# Designing a minibinder for a Rhodococcus Tox-REase-5 domain-containing protein

A tryptophan on a helix is the most distinctive residue of the site considered here, on a Tox-REase-5 domain-containing protein from Rhodococcus. Two methionines and a tyrosine extend its nonpolar surface, while lysines, arginines and serines offer partners for polar side chains. All structures and outcomes described here are computed, so each verdict reflects a predicted interface and not a measured affinity.

The target sequence, which may be one domain of the protein: MPSTLTNDGPGQWEYPNRGGTSERAGAYEEQVTGSPAGVEYAIPKADGSGNVLFDGWDPDAGESGRLIEAKGPGYEWMVGDDGQFKPNMGAAKSLPDQLRRQSEAAEATGAEIEWRVAEERVAEAIEDMIEEAGYENITVKYVPPE

The starting binder sequence: RLSVKDPELREKILELMESSTDFYRENYDEDEYGEKSDEEYAEIFSNLIIEEAGGVENPEEVREEIRERLREAFKKVREARKASR

The predicted pose of the binder on its target:
Amino acid sequence: MPSTLTNDGPGQWEYPNRGGTSERAGAYEEQVTGSPAGVEYAIPKADGSGNVLFDGWDPDAGESGRLIEAKGPGYEWMVGDDGQFKPNMGAAKSLPDQLRRQSEAAEATGAEIEWRVAEERVAEAIEDMIEEAGYENITVKYVPPE
Amino acid sequence: RLSVKDPELREKILELMESSTDFYRENYDEDEYGEKSDEEYAEIFSNLIIEEAGGVENPEEVREEIRERLREAFKKVREARKASR
């Protein structure tokens, strides 16, 4: 029984039945979080309207723990030659929205967020989004799949 | 089902469709993006897949085939999310 899934941080572990995650995406999530695929960590939204979900929580990382988001392989083609997500793709809107929601929810907790990203060009594009928006509680780490 | 004769090109297109479905699953939450239809998302990704694949002989025909299959895949994702709540 993994003892790393304790509710000793700012949120709570959830075991949603979310429908099929691809084998590729699930394997990467397990690699970078150390948690079983499909397990998520829920932080209450600042406005009380529900929760924001993260792929993992590491209470021993940094000064106040670290929230983990995994972005597995398969996204690289969505990044254009200019190093940014193509403007007609939903990623150009949905990823900034996810970053904002996660940043706002985590700020109240003091925890920092690390996005672990399987593809280097994707990691760089997300990092540019974060820098452009000015979020100080999110970092990106390129972690190639094992 | 895809009208693409070149097996390498067909495999590339199938991979791009899988990636689009994975992206949809991770990033398009019905509660937040419910104003857009599966048709709108399928239209966007089918156009981008044809552009990325390059070299498709009958691009309008293949794009329509991709769009229909993506629409069905995205619908299954939304239905699976509702069933799990």

In the starting model, binder residues Leu16, Ser19, Phe45, Leu48, Ile49 and Glu52 gather around the target's Trp77. Binder Phe23 rests against target Tyr75, Met78, Gly90 and Ala91, and its neighbor Asp22 pairs with target Ser22 and Arg24. Every mutation is made in the binder. Each variant is built from, and compared with, the baseline, meaning the best design up to that point.

1. Asp22Glu with Phe23Thr is predicted to destabilize the complex. In the baseline, Asp22 on the binder's first helix makes a hydrogen bond to target Ser22 and a salt bridge to target Arg24, while Phe23 covers the patch around target Tyr75 and Met78. The variant cannot be placed reliably on the target, so its contacts are unknown. Glutamate holds the charge farther out and threonine offers much less nonpolar surface than phenylalanine, so either could be responsible. The starting design remains the baseline.

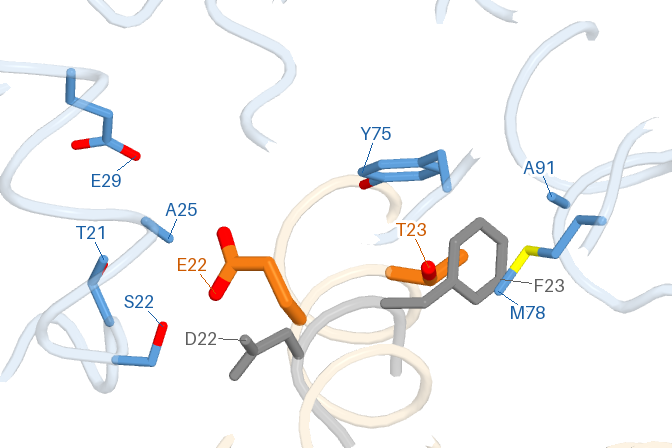
Asp22Glu and Phe23Thr near target Ser22, Tyr75, Met78 and Ala91, with old side chains in gray, new ones in orange and target residues in blue. Throughout, dashed lines are the polar contacts of just the one model drawn; the discussion ignores those that don't recur across predictions.

2. Glu32Asp leaves predicted binding about the same. Glu32, on the second helix, lies against target Arg101, whereas the shorter aspartate finds no lasting partner. The hydrogen bond from binder Ser19 to target Arg24 also disappears. Neither contact seems to contribute much in this setting, and the mutation is not kept.

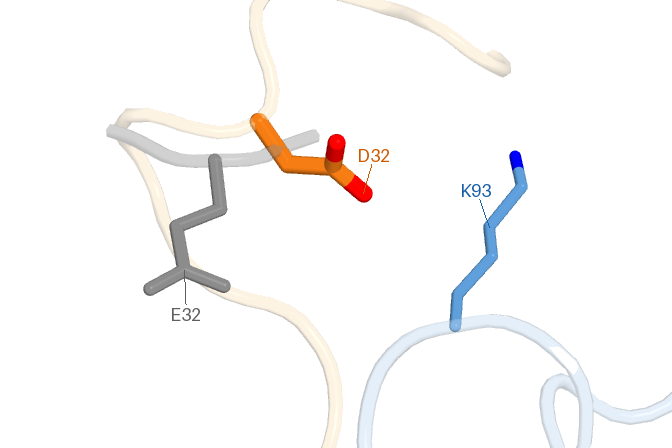
Glu32Asp beside target Lys93, with the old binder superimposed on the new pose.

3. Glu15Ile combined with Glu52Trp comes out behind in the prediction. Glu15 forms a salt bridge with target Arg24, and Glu52 forms another with target Lys86 while leaning on Trp77. No dependable arrangement emerges for the variant. Replacing two acids that face positive charges with nonpolar groups is a plausible cause, though the two effects cannot be separated. Both glutamates stay.

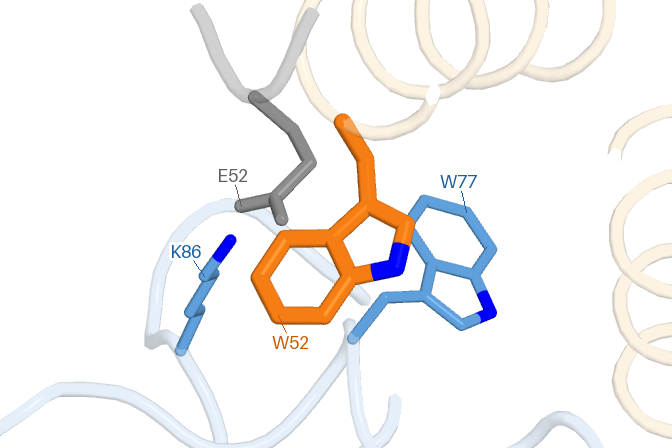
Glu52Trp with target Trp77 and Lys86.

4. Tyr28Met finishes about level with the baseline in the prediction. The tyrosine, in a binder loop, has no consistent contact with the target, and methionine only grazes target Met89 and Gly90. Binder Phe23 gains contact with target Met89, as does binder Ser84 with target Pro16. Added contacts evidently need not improve a design, and the baseline is unchanged.

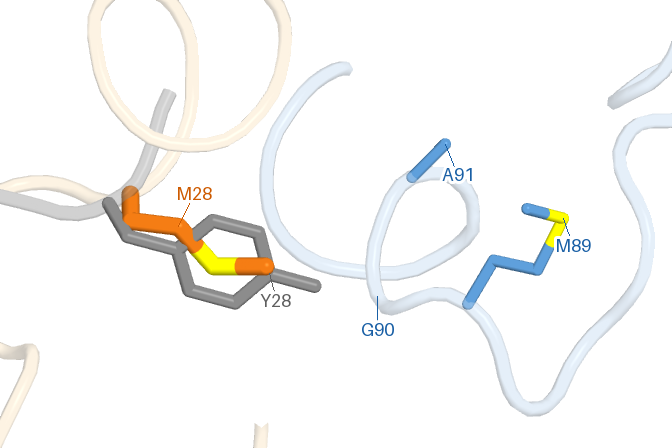
Tyr28Met alongside target Met89, Gly90 and Ala91.

5. Tyr33Phe together with Arg69Ile is predicted to stabilize the complex. Tyr33 touches target Ser94, but Phe33 has no regular partner in this model, and position 69 has none before or after. Elsewhere, binder Phe23 reaches target Leu95, binder Asp29 meets target Arg101, and binder Asp31 forms a salt bridge with target Lys45, while some packing against target Gly20 and Met89 is lost. The benefit may be indirect, arising from how the binder settles on the site, and cannot be assigned to either mutation. Both enter the baseline.

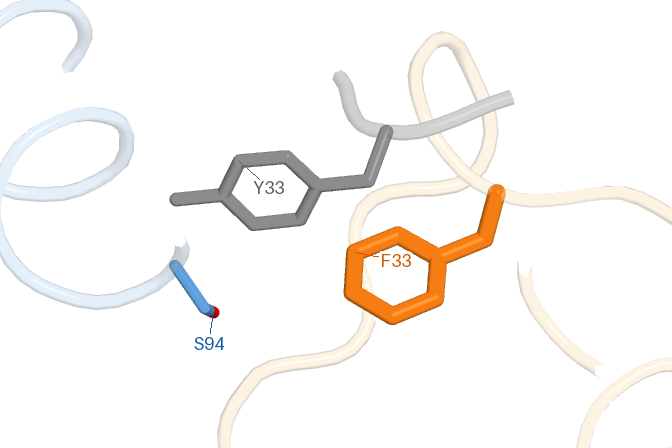
Tyr33Phe near target Ser94, with the old binder overlaid on the new pose.

6. Phe23Tyr with Glu26Asp is predicted to diminish binding. Tyr23 keeps the ring's contacts with target Tyr75, Met78 and Ala91 and makes hydrogen bonds to the backbone of Gly90 and Ala91, but no longer reaches Ser94 or Leu95. Asp26 retains the hydrogen bond to target Tyr75 and adds bonds to Ser22. A polar group must shed water to enter an interface, so new hydrogen bonds may fail to repay that cost and the lost packing. The variant is set aside.

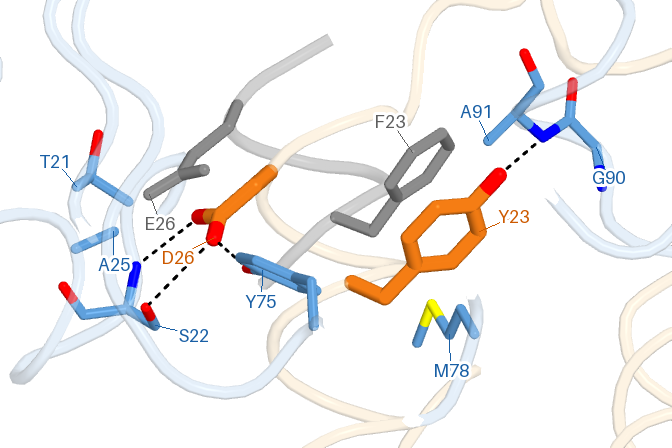
Phe23Tyr and Glu26Asp among target Ser22, Tyr75, Met78, Gly90 and Ala91.

7. Glu32Val, on its own, comes out ahead in the prediction. Where the glutamate now only brushes target Arg101, valine sits against target Lys93 and Ser94. The binder shifts, and its Asn27 gains hydrogen bonds to target Lys71 and Tyr75, while its Phe23 leaves target Ser94 and Leu95. A compact nonpolar group probably suits this spot because a lysine side chain is hydrocarbon up to its charged tip. Val32 is carried forward.

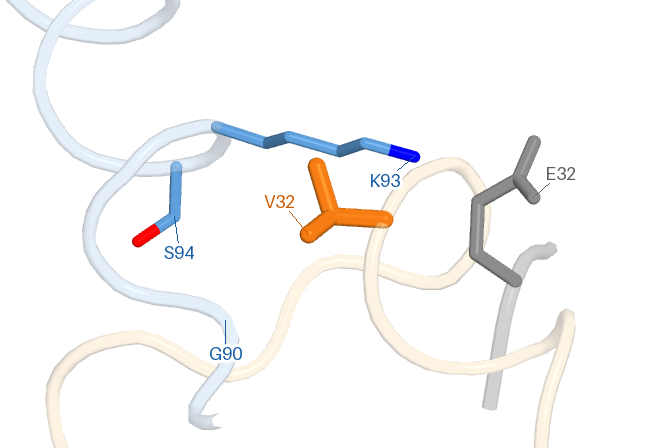
Glu32Val with target Gly90, Lys93 and Ser94, the old binder being aligned to the new pose.

8. Asp22Asn plus Val32Asn is predicted to destabilize the complex severely. Asn22 is nearly the shape of aspartate but is uncharged, and it loses both the salt bridge to target Arg24 and the hydrogen bond to Ser22. Asn32 merely skims target Ser94 and Asp97, and binder Asn27 gives up its hydrogen bonds to target Lys71 and Tyr75. Lost charge and lost packing may both contribute. The baseline keeps Asp22 and Val32.

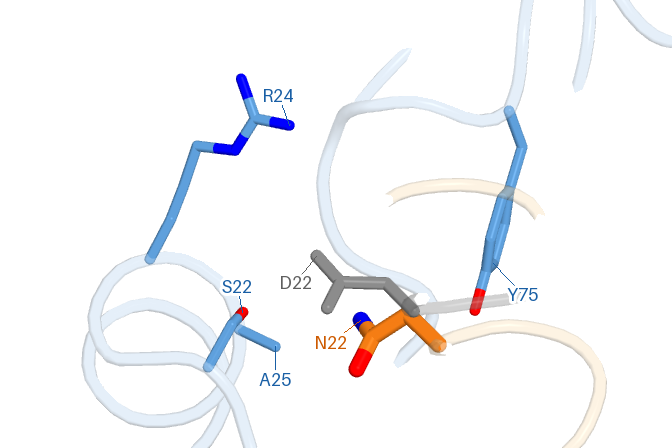
Asp22Asn next to target Ser22, Arg24, Ala25 and Tyr75.

9. Asn47Ser and Leu48Phe, adjacent on the third helix, are together predicted to boost binding. Position 47 makes no sustained target contact in either form. Leu48 lies against target Trp77 and Met89, and phenylalanine keeps both while extending to Lys86. Binder Asn27 also settles against target Tyr75. The broader ring is the likelier source of the gain, although it is not tested alone. Both mutations join the baseline.

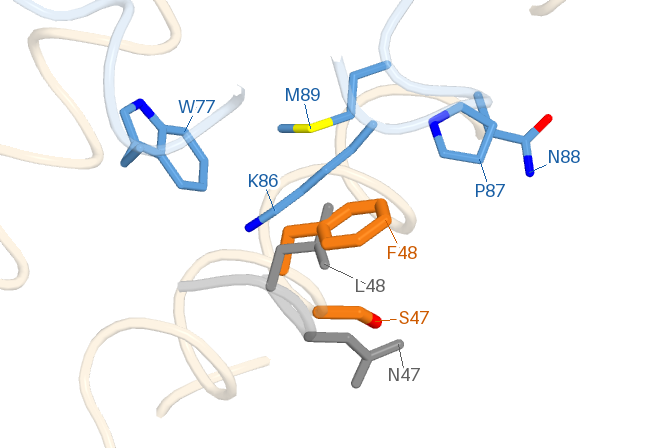
Asn47Ser and Leu48Phe with target Trp77 and the stretch from Lys86 to Met89.

10. Glu26Met with Val32Tyr falls far behind in the prediction. Met26 removes an acid from the vicinity of target Glu29 and rests on Tyr75, while Tyr32 keeps target Lys93 and Ser94 and adds Asp97. These local changes look harmless and do not explain the result. Binder Asn27, Phe33 and Ile44 do lose packing with target Tyr75, Gly90 and Asn88, respectively, which may signal a poorer overall fit. Neither mutation is retained.

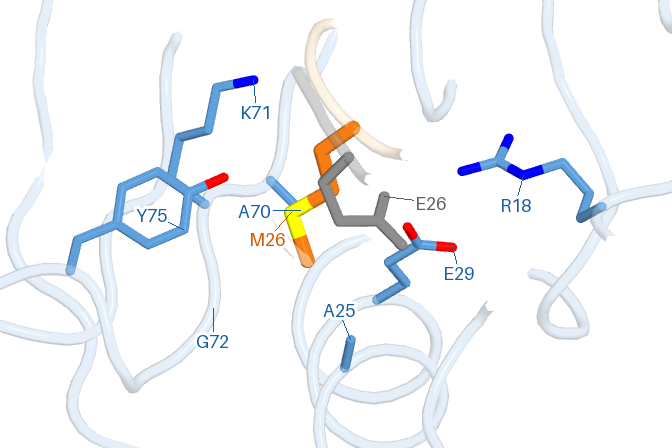
Glu26Met amid target residues including Glu29, Lys71 and Tyr75.

11. Asp22Ser paired with Phe48Ile is predicted to diminish binding. The new serine makes only a glancing contact with target Tyr75, in place of the aspartate's bonds to target Ser22 and Arg24. Binder Ser19 also releases that arginine, bonding instead to target Gly74 and Trp77. Since Ile48 touches the same target residues as Phe48, suspicion falls mainly on the missing acid, though a branched side chain may pack less well than a ring. The baseline stands.

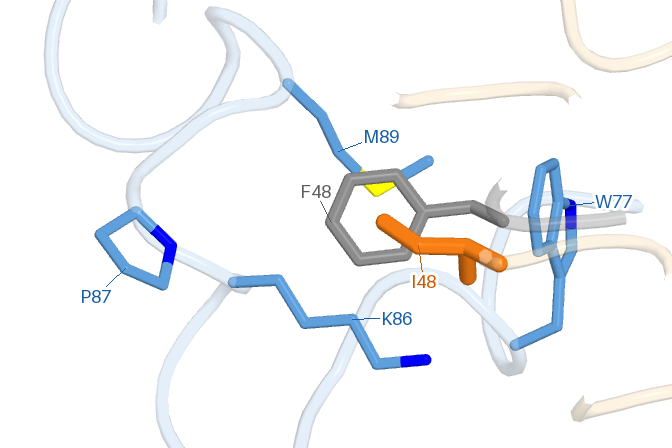
Phe48Ile beside target Trp77, Lys86, Pro87 and Met89.

12. Asp22Pro with Phe45Val is predicted to destabilize the complex greatly. The variant has no trustworthy placement, so only the old contacts offer guidance. Proline removes the charge that pairs with target Arg24 and, lacking a backbone amide hydrogen, can disturb a helix. Valine is probably too small to span target Trp77 and Met89 as Phe45 does. Both mutations are dropped.

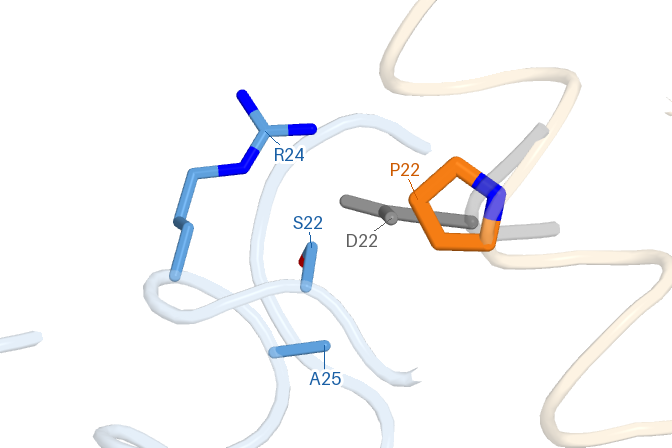
Asp22Pro near target Ser22, Arg24 and Ala25, with the variant superimposed on the earlier design's pose.

13. Leu16Phe with Asp29Glu is predicted to diminish binding sharply. Position 16 contacts target Trp77 with either side chain. Asp29, in a loop, forms a salt bridge with target Arg101 despite the nearby negative charge of Asp97, whereas Glu29 loses that bridge and scarcely reaches target Leu53. Binder Asn27 also parts from target Lys71 and Tyr75. The longer acid may misplace its charge, or the larger ring may nudge the first helix aside. The variant is not adopted.

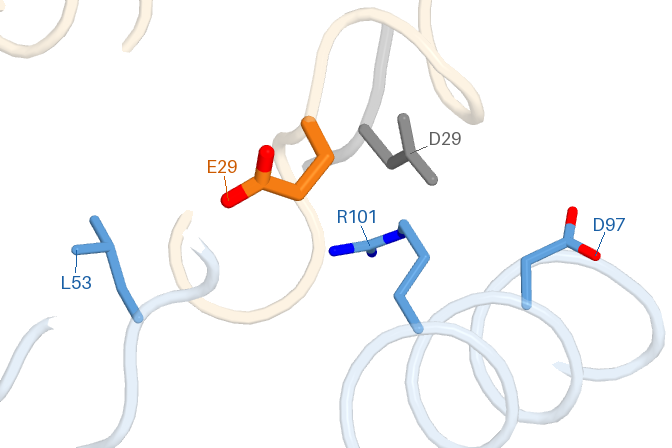
Asp29Glu with target Leu53, Asp97 and Arg101.

14. Ser20Ala together with Phe48Leu comes out behind in the prediction. Position 20 only exchanges a faint contact with target Trp77 for one with Met78. Leu48, however, retains target Met89 while losing Trp77 and Lys86. This supports the inference that the aromatic ring helps in variant 9, although a second mutation again prevents a clean test. Ser20 and Phe48 remain.

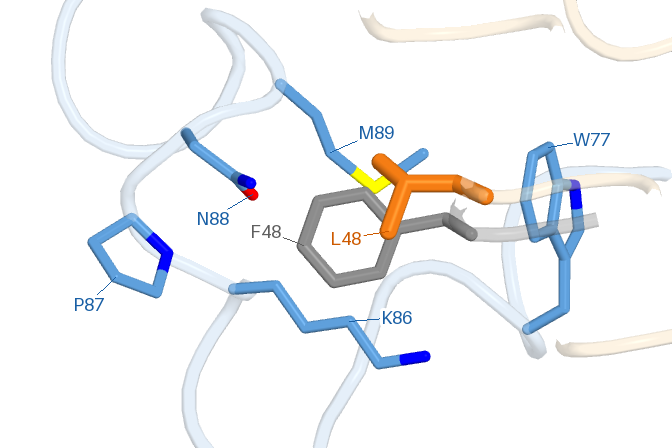
Phe48Leu alongside target Trp77, Lys86, Asn88 and Met89.

15. Met17Ile and Thr21Ile, both on the first helix, are jointly predicted to stabilize the complex. Neither position engages the target consistently before or after, so the contacts do not account for the gain. The isoleucines might improve packing within the binder and steady the helix that presents Asp22 and Phe23, but this is conjecture. Both pass into the baseline.

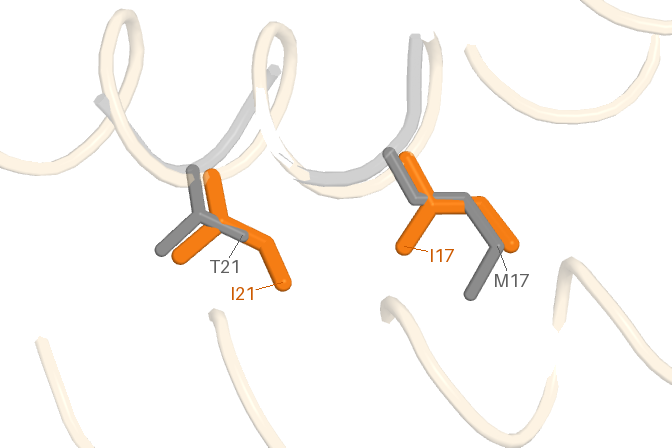
Met17Ile and Thr21Ile, with no target residue near enough to be drawn.

16. Asp22Leu with Phe48Asp comes out far behind in the prediction. Leu22 can form neither the hydrogen bond to target Ser22 nor the salt bridge to Arg24, and only brushes them. Asp48 keeps target Met89 but loses Trp77 and Lys86, forming no salt bridge with the lysine. Each new side chain appears mismatched, with a hydrocarbon facing polar partners and a charge facing a largely nonpolar patch. The baseline is retained.

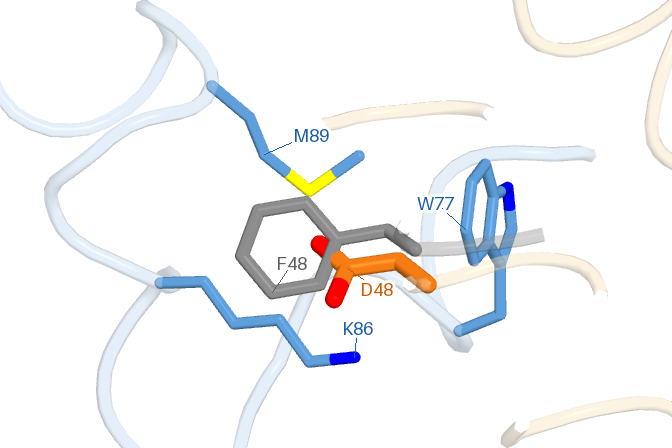
Phe48Asp with target Trp77, Lys86 and Met89.

The best design overall is variant 15, which comes out far ahead of the starting binder in the prediction and has a confidently modelled interface. It carries Met17Ile, Thr21Ile, Glu32Val, Tyr33Phe, Asn47Ser, Leu48Phe and Arg69Ile.

Its sequence is: RLSVKDPELREKILELIESSIDFYRENYDEDVFGEKSDEEYAEIFSSFIIEEAGGVENPEEVREEIREILREAFKKVREARKASR

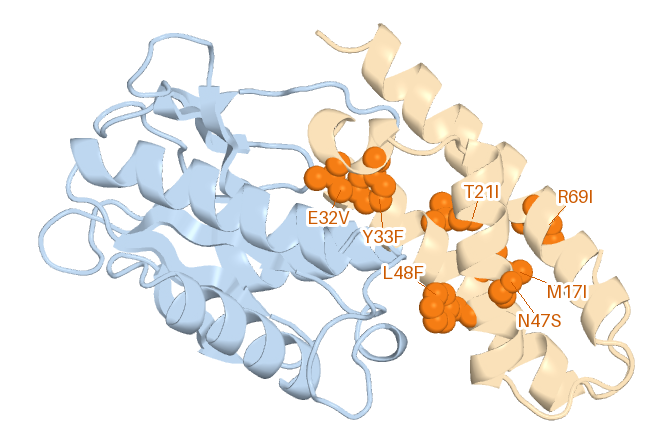
The whole final complex, with the target in pale blue, the binder in pale orange and side chains that differ from the start as orange spheres.

Against this target, the predictions favor a largely nonpolar cradle for Trp77 and Met89, built from binder Leu16, Ile44, Phe45, Phe48 and Ile49 and edged by Glu52, with an aromatic ring apparently preferred at position 48. They also favor phenylalanine at binder position 23, against target Tyr75, Met78 and Ala91, and a small hydrophobic residue at position 32, against target Lys93 and Ser94. Valine there is the only improvement traced to a single mutation. Isoleucines at binder positions 17, 21 and 69 accompany predicted gains without steady contact with the target.

Around this core, the favored design keeps well-placed polar groups: binder Asp22 for target Ser22 and Arg24, binder Asn27 for target Lys71 and Tyr75, and binder Asp29 for target Arg101. Every variant that replaces Asp22 falls behind, though each also carries another mutation. With the same caution about paired changes, the predictions argue against removing acids that face the target's positive charges, shrinking the binder's rings at 23, 45 and 48, placing a bulky residue at 32, or trading nonpolar packing for extra hydrogen bonds.